Mutating a minibinder against a DUF3127 domain-containing protein

The target is a DUF3127 domain-containing protein.

Target sequence: MKGTIVAQITQIAETQKIGENNFRVREFLLKTVEEYPNFYKAQVTGEKTDILEDFKPGDVVKMKCNLKGREYQNKELQYDVFMSLNVWTIEHNH

Starting binder sequence: GLSLKEMVKKVKKALDEIADLLEEINEMMDEMEEPDEEDMDEFYFGLFLLFPLFEATERMKKASPKEAKKIFNQIMKAAKDNKKFLKNLKKSLQ

Predicted complex (target, then binder):
């Protein structure tokens, strides 16, 4: 499912470094601007973790996104779904 | 059998290899004008599968010898499957 989301950033996590090569991951939280808001968790990786330095909590952003779900079998051999909000672009919403 | 010290070393090597694959794939996708949405979904799924294995490693270090061996086997199987998954993704990008 593809679309554009306009939402307010509520938190930007510290950059996490994974493994000995310091692969960078950074999470951020979103709240839509509407009477009954929705909440999303998104993340960026590698070089894009630096782009979030141009943003702060409270900023309203416009994002091109893809919502994907993938079925997998968890460690208890039960089917579960991994859902991800894949953000391609992020810009200040003016 | 394997000592705890050897189990930790084997796990660390396996997880670092997965982190290296993720970094390589991320760099390949960053050089694209518009990465394929399915490739992005697969990349983030690989990342999702990796994070819990670092936490499981810390649990393994604090566990009894019997429980540590069980956790070790679970980590190594999950790491092997994730590595195979990410190698296939990397090939599809070449």
């Amino acid at each position: 499912m593809k679309g554009t989301i306009v939402a307010q950033i509520t938190q930007i996590a510290e950059t996490q470094k994974i493994g000995e090569n310091n692969f960078r991951v950074r999470e951020f939280l979103l709240k839509t601007v509407e009477e009954y808001p929705n909440f999303y968790k998104a993340q960026v990786t590698g070089e894009k973790t630096d782009i979030l330095e141009d943003f702060k909590p409270g900023d309203v952003v416009k994002m091109k996104c893809n919502l994907k779900g993938r079925e997998y079998q968890n460690k208890e051999l039960q089917y579960d779904v991994f859902m991800s909000l894949n953000v391609w672009t992020i810009e200040h919403n003016h | 059998g394997l000592s705890l010290k050897e189990m930790v070393k084997k796990v660390k090597k396996a997880l670092d290899e997965i982190a290296d694959l993720l970094e390589e794939i991320n760099e390949m996708m960053d050089e694209m004008e518009e990465p394929d949405e399915e490739d992005m979904d697969e990349f983030y799924f690989g990342l999702f599968l990796l994070f819990p294995l670092f936490e499981a490693t810390e649990r393994m270090k604090k566990a009894s010898p019997k429980e540590a061996k069980k956790i070790f086997n679970q980590i190594m199987k999950a790491a092997k499957d994730n590595k195979k998954f990410l190698k296939n993704l990397k090939k599809s990008l070449q």

All structures and binding changes here are computed, not measured, and reflect how a structure prediction model rates each variant's interface.

The first mutant changes the binder's first helix twice: D to N at position 16 and E to M at position 23. D16 hydrogen bonds to the backbone of target E20, bringing two negative charges close together, while E23 rests against target F23. Predicted affinity rises sharply, and both mutations are carried forward. N16 keeps the hydrogen bond without the charge, and M23 touches target N21 as well as F23. Less repulsion and better nonpolar packing may both contribute.

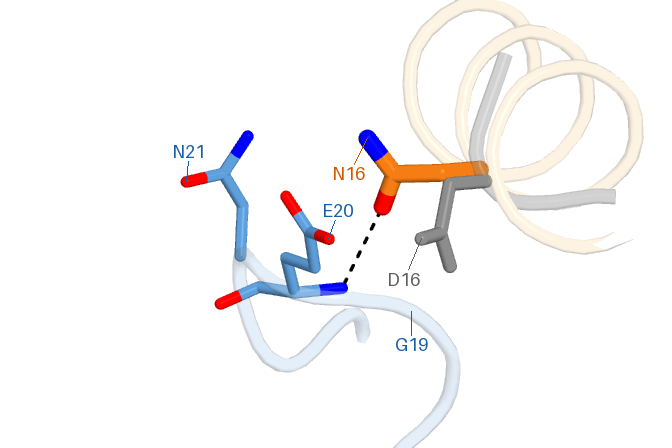
D to N at position 16 near target G19, E20 and N21, with the old side chain gray, the new one orange and target residues blue. Only one of the repeated predictions is pictured each time, with dashes for its possible hydrogen bonds; the description keeps to bonds found in a majority of the models.

The next mutant combines N to H at position 16 with F to Y at position 54, in the second helix. N16 bonds to the backbone of target E20, and F54 lies against target I18. The pair ranks worse than the best design so far. H16 touches target G19 and E20 but lacks the hydrogen bond, while Y54 still meets target I18. The missing bond is a plausible cause, although the added hydroxyl could also matter.

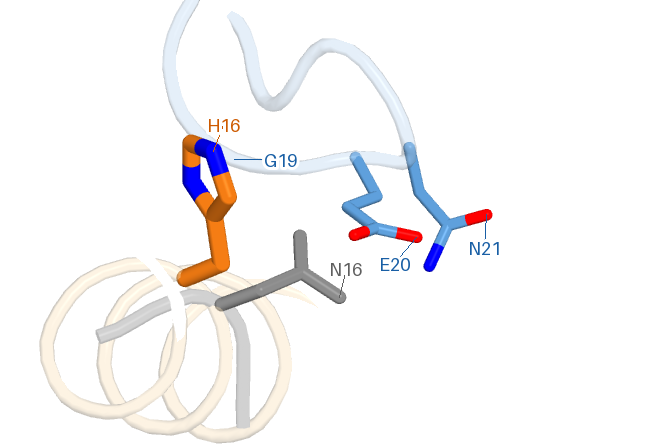
N to H at position 16, beside target G19, E20 and N21.

L to I at position 22 reshapes a first-helix side chain that contacts target F23. Predicted binding is essentially unchanged, and leucine stays. I22 reaches the same ring, suggesting that either aliphatic shape can cover it.

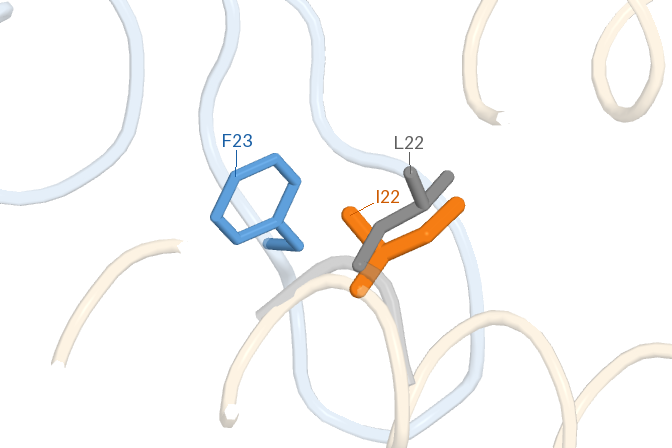
L to I at position 22, with target F23.

One turn along, N to Y at position 26 replaces a residue that touches target F23 and T45 and hydrogen bonds to the latter. This is predicted to be strongly deleterious. The model cannot place the mutant reliably, so its contacts are unknown. The ring may be hard to fit where a small amide sat.

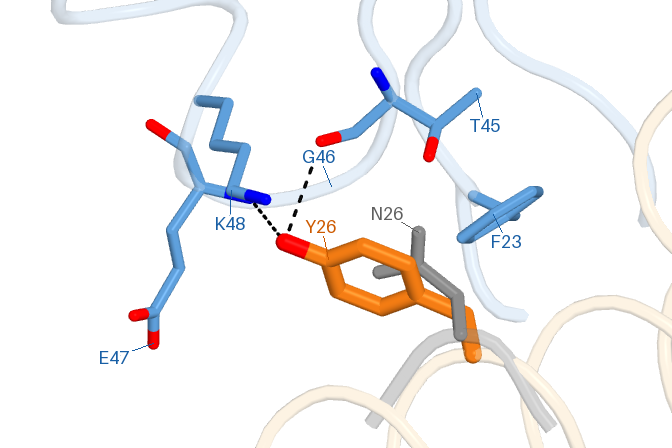
N to Y at position 26, near target F23, T45 and E47.

In the second helix, M to E at position 40 comes with D to F at position 41. M40 contacts target N66 and N86, while D41 lies against target K68 and forms a salt bridge with target R70. Predicted affinity falls steeply. No dependable arrangement of the complex emerges. Putting a charge on a packing position and removing a salt bridge could each be costly.

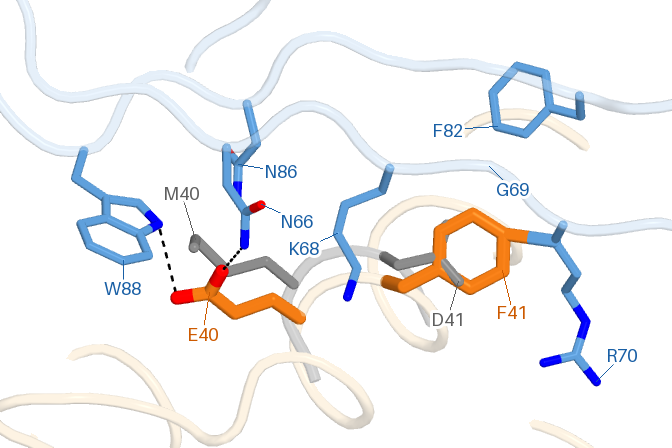
M to E at position 40 and D to F at position 41, near target N66, K68, R70 and N86.

Another mutant carries N to I at position 26 and M to Q at position 29. N26 supplies the hydrogen bond to target T45, whereas M29 only grazes target W88. Together the mutations are predicted to destabilize the complex greatly. I26 still touches target F23 but loses T45, and Q29 has no consistent partner. Losing the polar contact probably matters, though the two mutations are not separated.

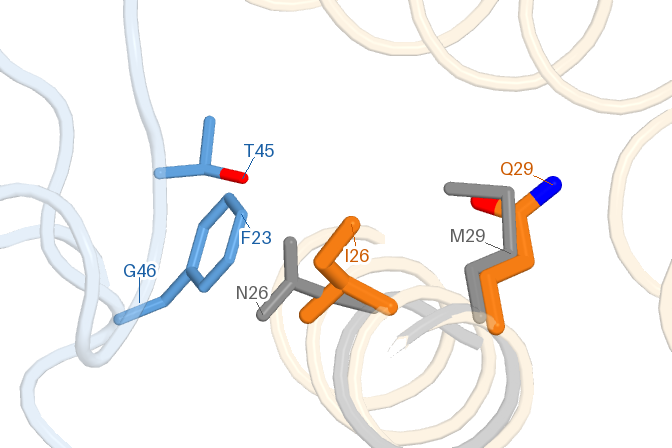
N to I at position 26 and M to Q at position 29, with target F23, T45 and G46.

M to T at position 23 is paired with F to W at position 85, in the third helix. M23 covers target N21 and F23, and F85 leans on target R70. This mutant ranks far worse. W85 keeps its contact, but T23 scarcely reaches either partner, so the short threonine is the likelier cause.

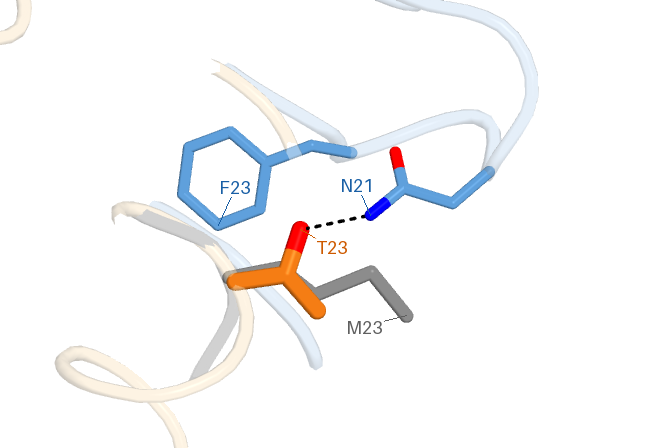
M to T at position 23, beside target N21 and F23.

N to D at position 16 restores the starting residue at the backbone hydrogen bond to target E20. Predicted binding is reduced. The bond survives, but the two carboxylates are neighbors again. Because it comes alone, this reversal shows that N16 makes its own contribution, probably by avoiding charge repulsion.

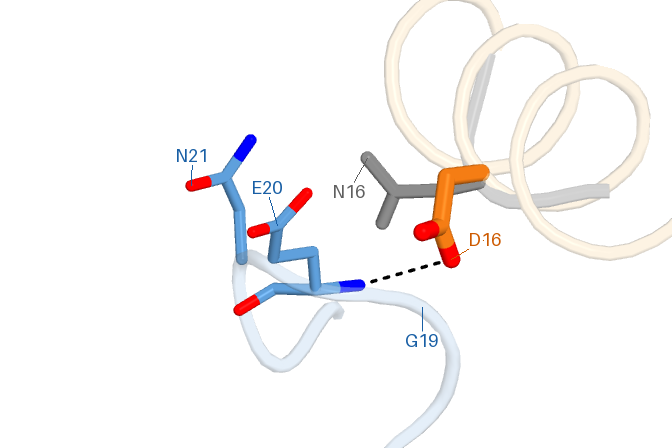
N to D at position 16, with target G19, E20 and N21.

N to Y at position 26 returns, now with D to G at position 41. N26 bonds to target T45, and D41 pairs with target R70. Predicted affinity falls relative to the best design so far, though less than with the tyrosine alone. Y26 hydrogen bonds to the backbone of target T45 and E47, while G41 loses the salt bridge and only brushes target K68 and N86. The new bonds apparently do not offset the losses, and the contacts leave unclear why glycine softens the penalty.

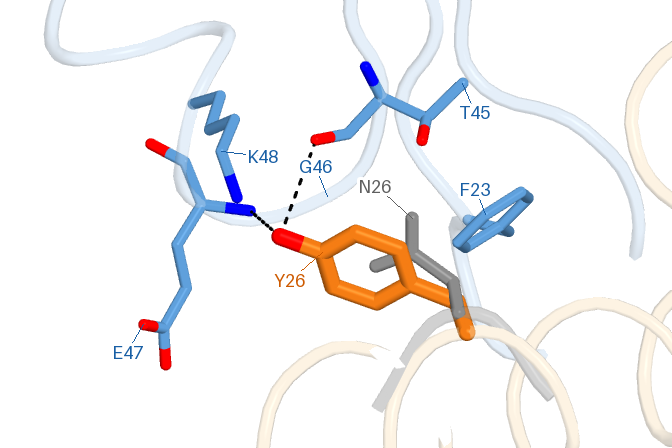
N to Y at position 26, among target F23, T45, G46, E47 and K48.

L to F at position 47 enlarges a second-helix residue that sits against target V25. Predicted binding is greatly reduced. The modelled placement is too uncertain to interpret, but a rigid ring may crowd a space that accommodates leucine.

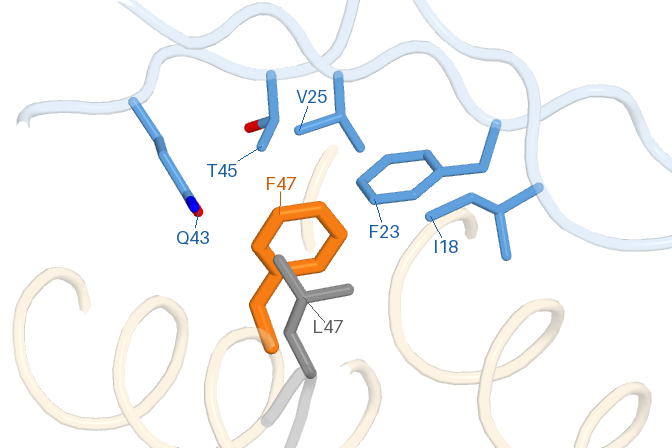
L to F at position 47, near target I18, F23 and V25.

E to D at position 38 shortens an acidic side chain early in the second helix that forms salt bridges with target K68 and R70. The mutation is predicted to be beneficial and joins the best design so far. D38 retains only the bridge to target K68. The contacts do not explain the gain, a reminder that more salt bridges need not mean a better rank.

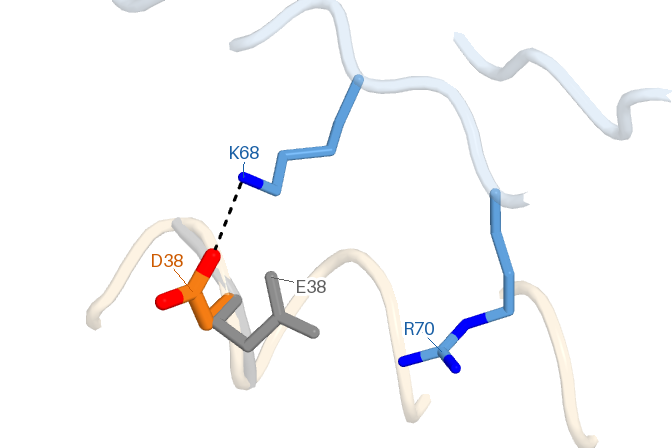
E to D at position 38, with target K68 and R70.

Nearby, E to F at position 37 accompanies D to N at position 41. E37 touches target K2 and N66, and D41 still pairs with target R70. The combination is predicted to be roughly neutral and is not kept. F37 has the same partners, while N41 trades the salt bridge for hydrogen bonds to target S84 and the backbone of target K68. These bonds may compensate for the lost charge.

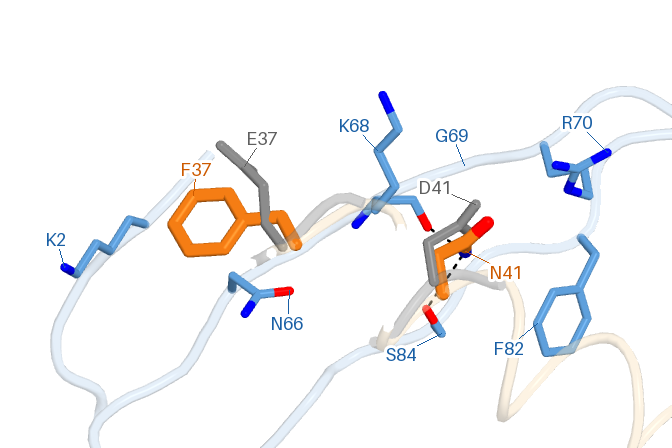
E to F at position 37 and D to N at position 41, near target K2, N66, K68, R70 and S84.

P to K at position 35, in the loop between the first two helices, is combined with F to M at position 54. P35 rests on target W88, and F54 on target I18. The pair is predicted to stabilize the complex, and both mutations are carried forward. K35 makes no lasting target contact, and M54 stays on target I18. Around the loop, binder E37 now meets target W88, and binder D41 hydrogen bonds to target N66, N86 and W88. Removing proline may let this region settle differently, or flexible methionine may fit better, but neither can be credited alone.

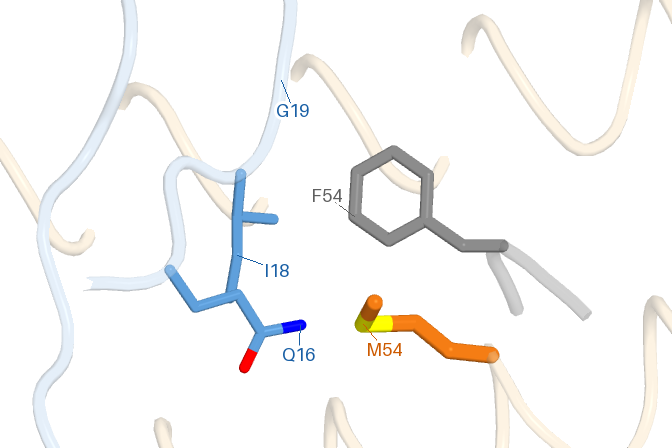
F to M at position 54, beside target Q16, I18 and G19.

P to E at position 52 replaces a second-helix proline that has no regular contact with the target. The mutant ranks about the same, so proline remains. E52 gains a salt bridge to target K75, while binder D41 loses its hydrogen bonds to target N66 and N86. The gains and losses may cancel.

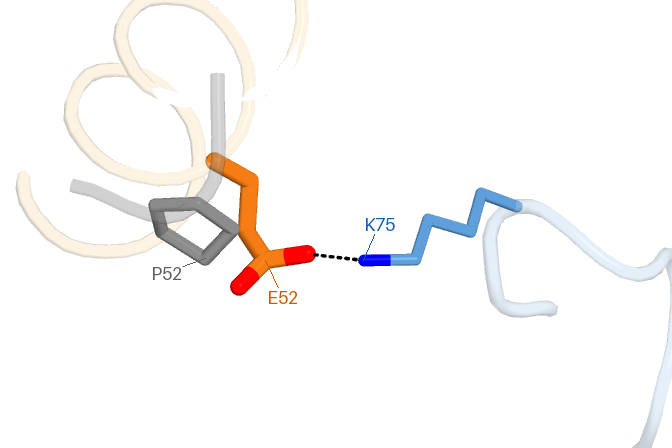
P to E at position 52, with target K75.

M to E at position 23 comes with D to L at position 41. M23 lies against target N21 and F23, and D41 bonds to target N66, N86 and W88. Predicted affinity falls by a large margin. E23 makes only glancing contact, and L41, whose side chain cannot hydrogen bond, moves to target K68, G69 and F82. Lost packing at one site and lost polar bonds at the other may both contribute.

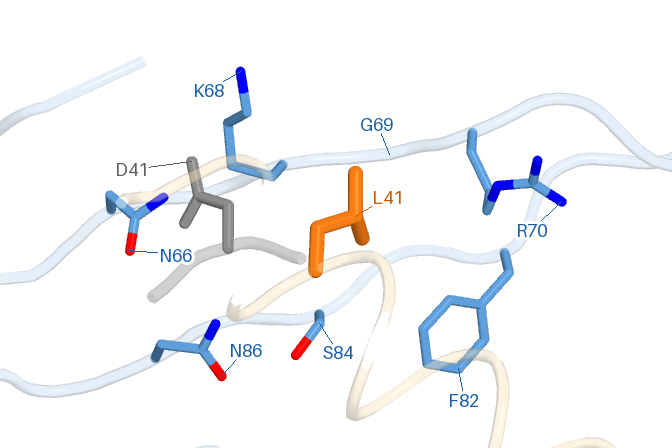
D to L at position 41, near target N66, K68, G69, F82 and N86.

N to K at position 16 puts a positive charge in place of the amide bonded to the backbone of target E20. This mutant ranks far worse. K16 touches target E20 but forms neither that hydrogen bond nor a salt bridge. The geometry of the backbone bond seems to matter more here than an opposite charge.

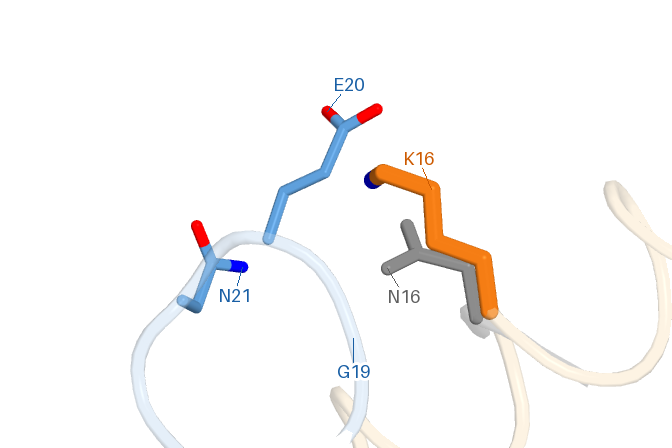
N to K at position 16, near target G19, E20 and N21.

The best design overall carries D to N at position 16, E to M at position 23, P to K at position 35, E to D at position 38 and F to M at position 54. Its predicted binding is greatly improved over the start, and its interface is modelled with confidence.

Final binder sequence: GLSLKEMVKKVKKALNEIADLLMEINEMMDEMEEKDEDDMDEFYFGLFLLFPLMEATERMKKASPKEAKKIFNQIMKAAKDNKKFLKNLKKSLQ

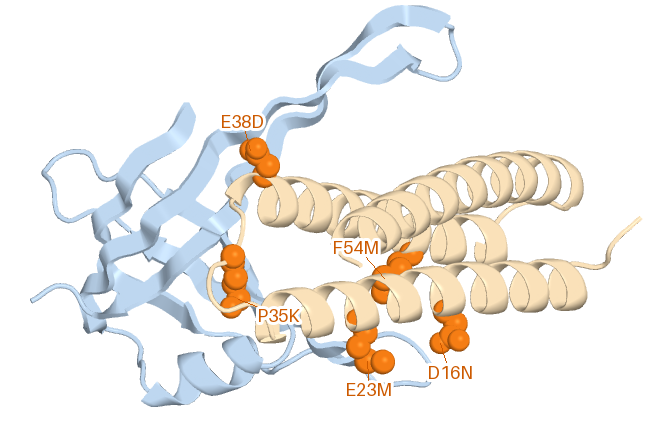
The final complex, with the target pale blue, the binder pale orange and side chains that differ from the start as orange spheres.

On the binder's first helix, the predictions favor small neutral amides flanking a nonpolar patch. N16 bonds to the backbone of target E20, and N26 bonds to target T45. Between them, leucine or isoleucine at position 22 and methionine at position 23 cover target F23. The rankings argue against aspartate or lysine at position 16 and tyrosine at position 26. Paired mutations also cast doubt on histidine at 16, threonine or glutamate at 23 and isoleucine at 26.

On the second helix, the predictions favor aspartate over glutamate at position 38. Position 41 appears to suit a small hydrogen-bonding residue, aspartate or perhaps asparagine, since every mutant with phenylalanine, leucine or glycine there ranks lower, although each has a second mutation. Position 54 supplies a nonpolar contact with target I18, and methionine there is favored in combination with lysine at loop position 35. Binder F43, Y44, F45 and F48 form an aromatic surface against target residues including F23, Q43, F82 and N86, while binder E42 pairs with target R70, but alternatives at these positions are untested. The predictions also favor keeping M40, which ends up against target W88, and avoiding phenylalanine at position 47.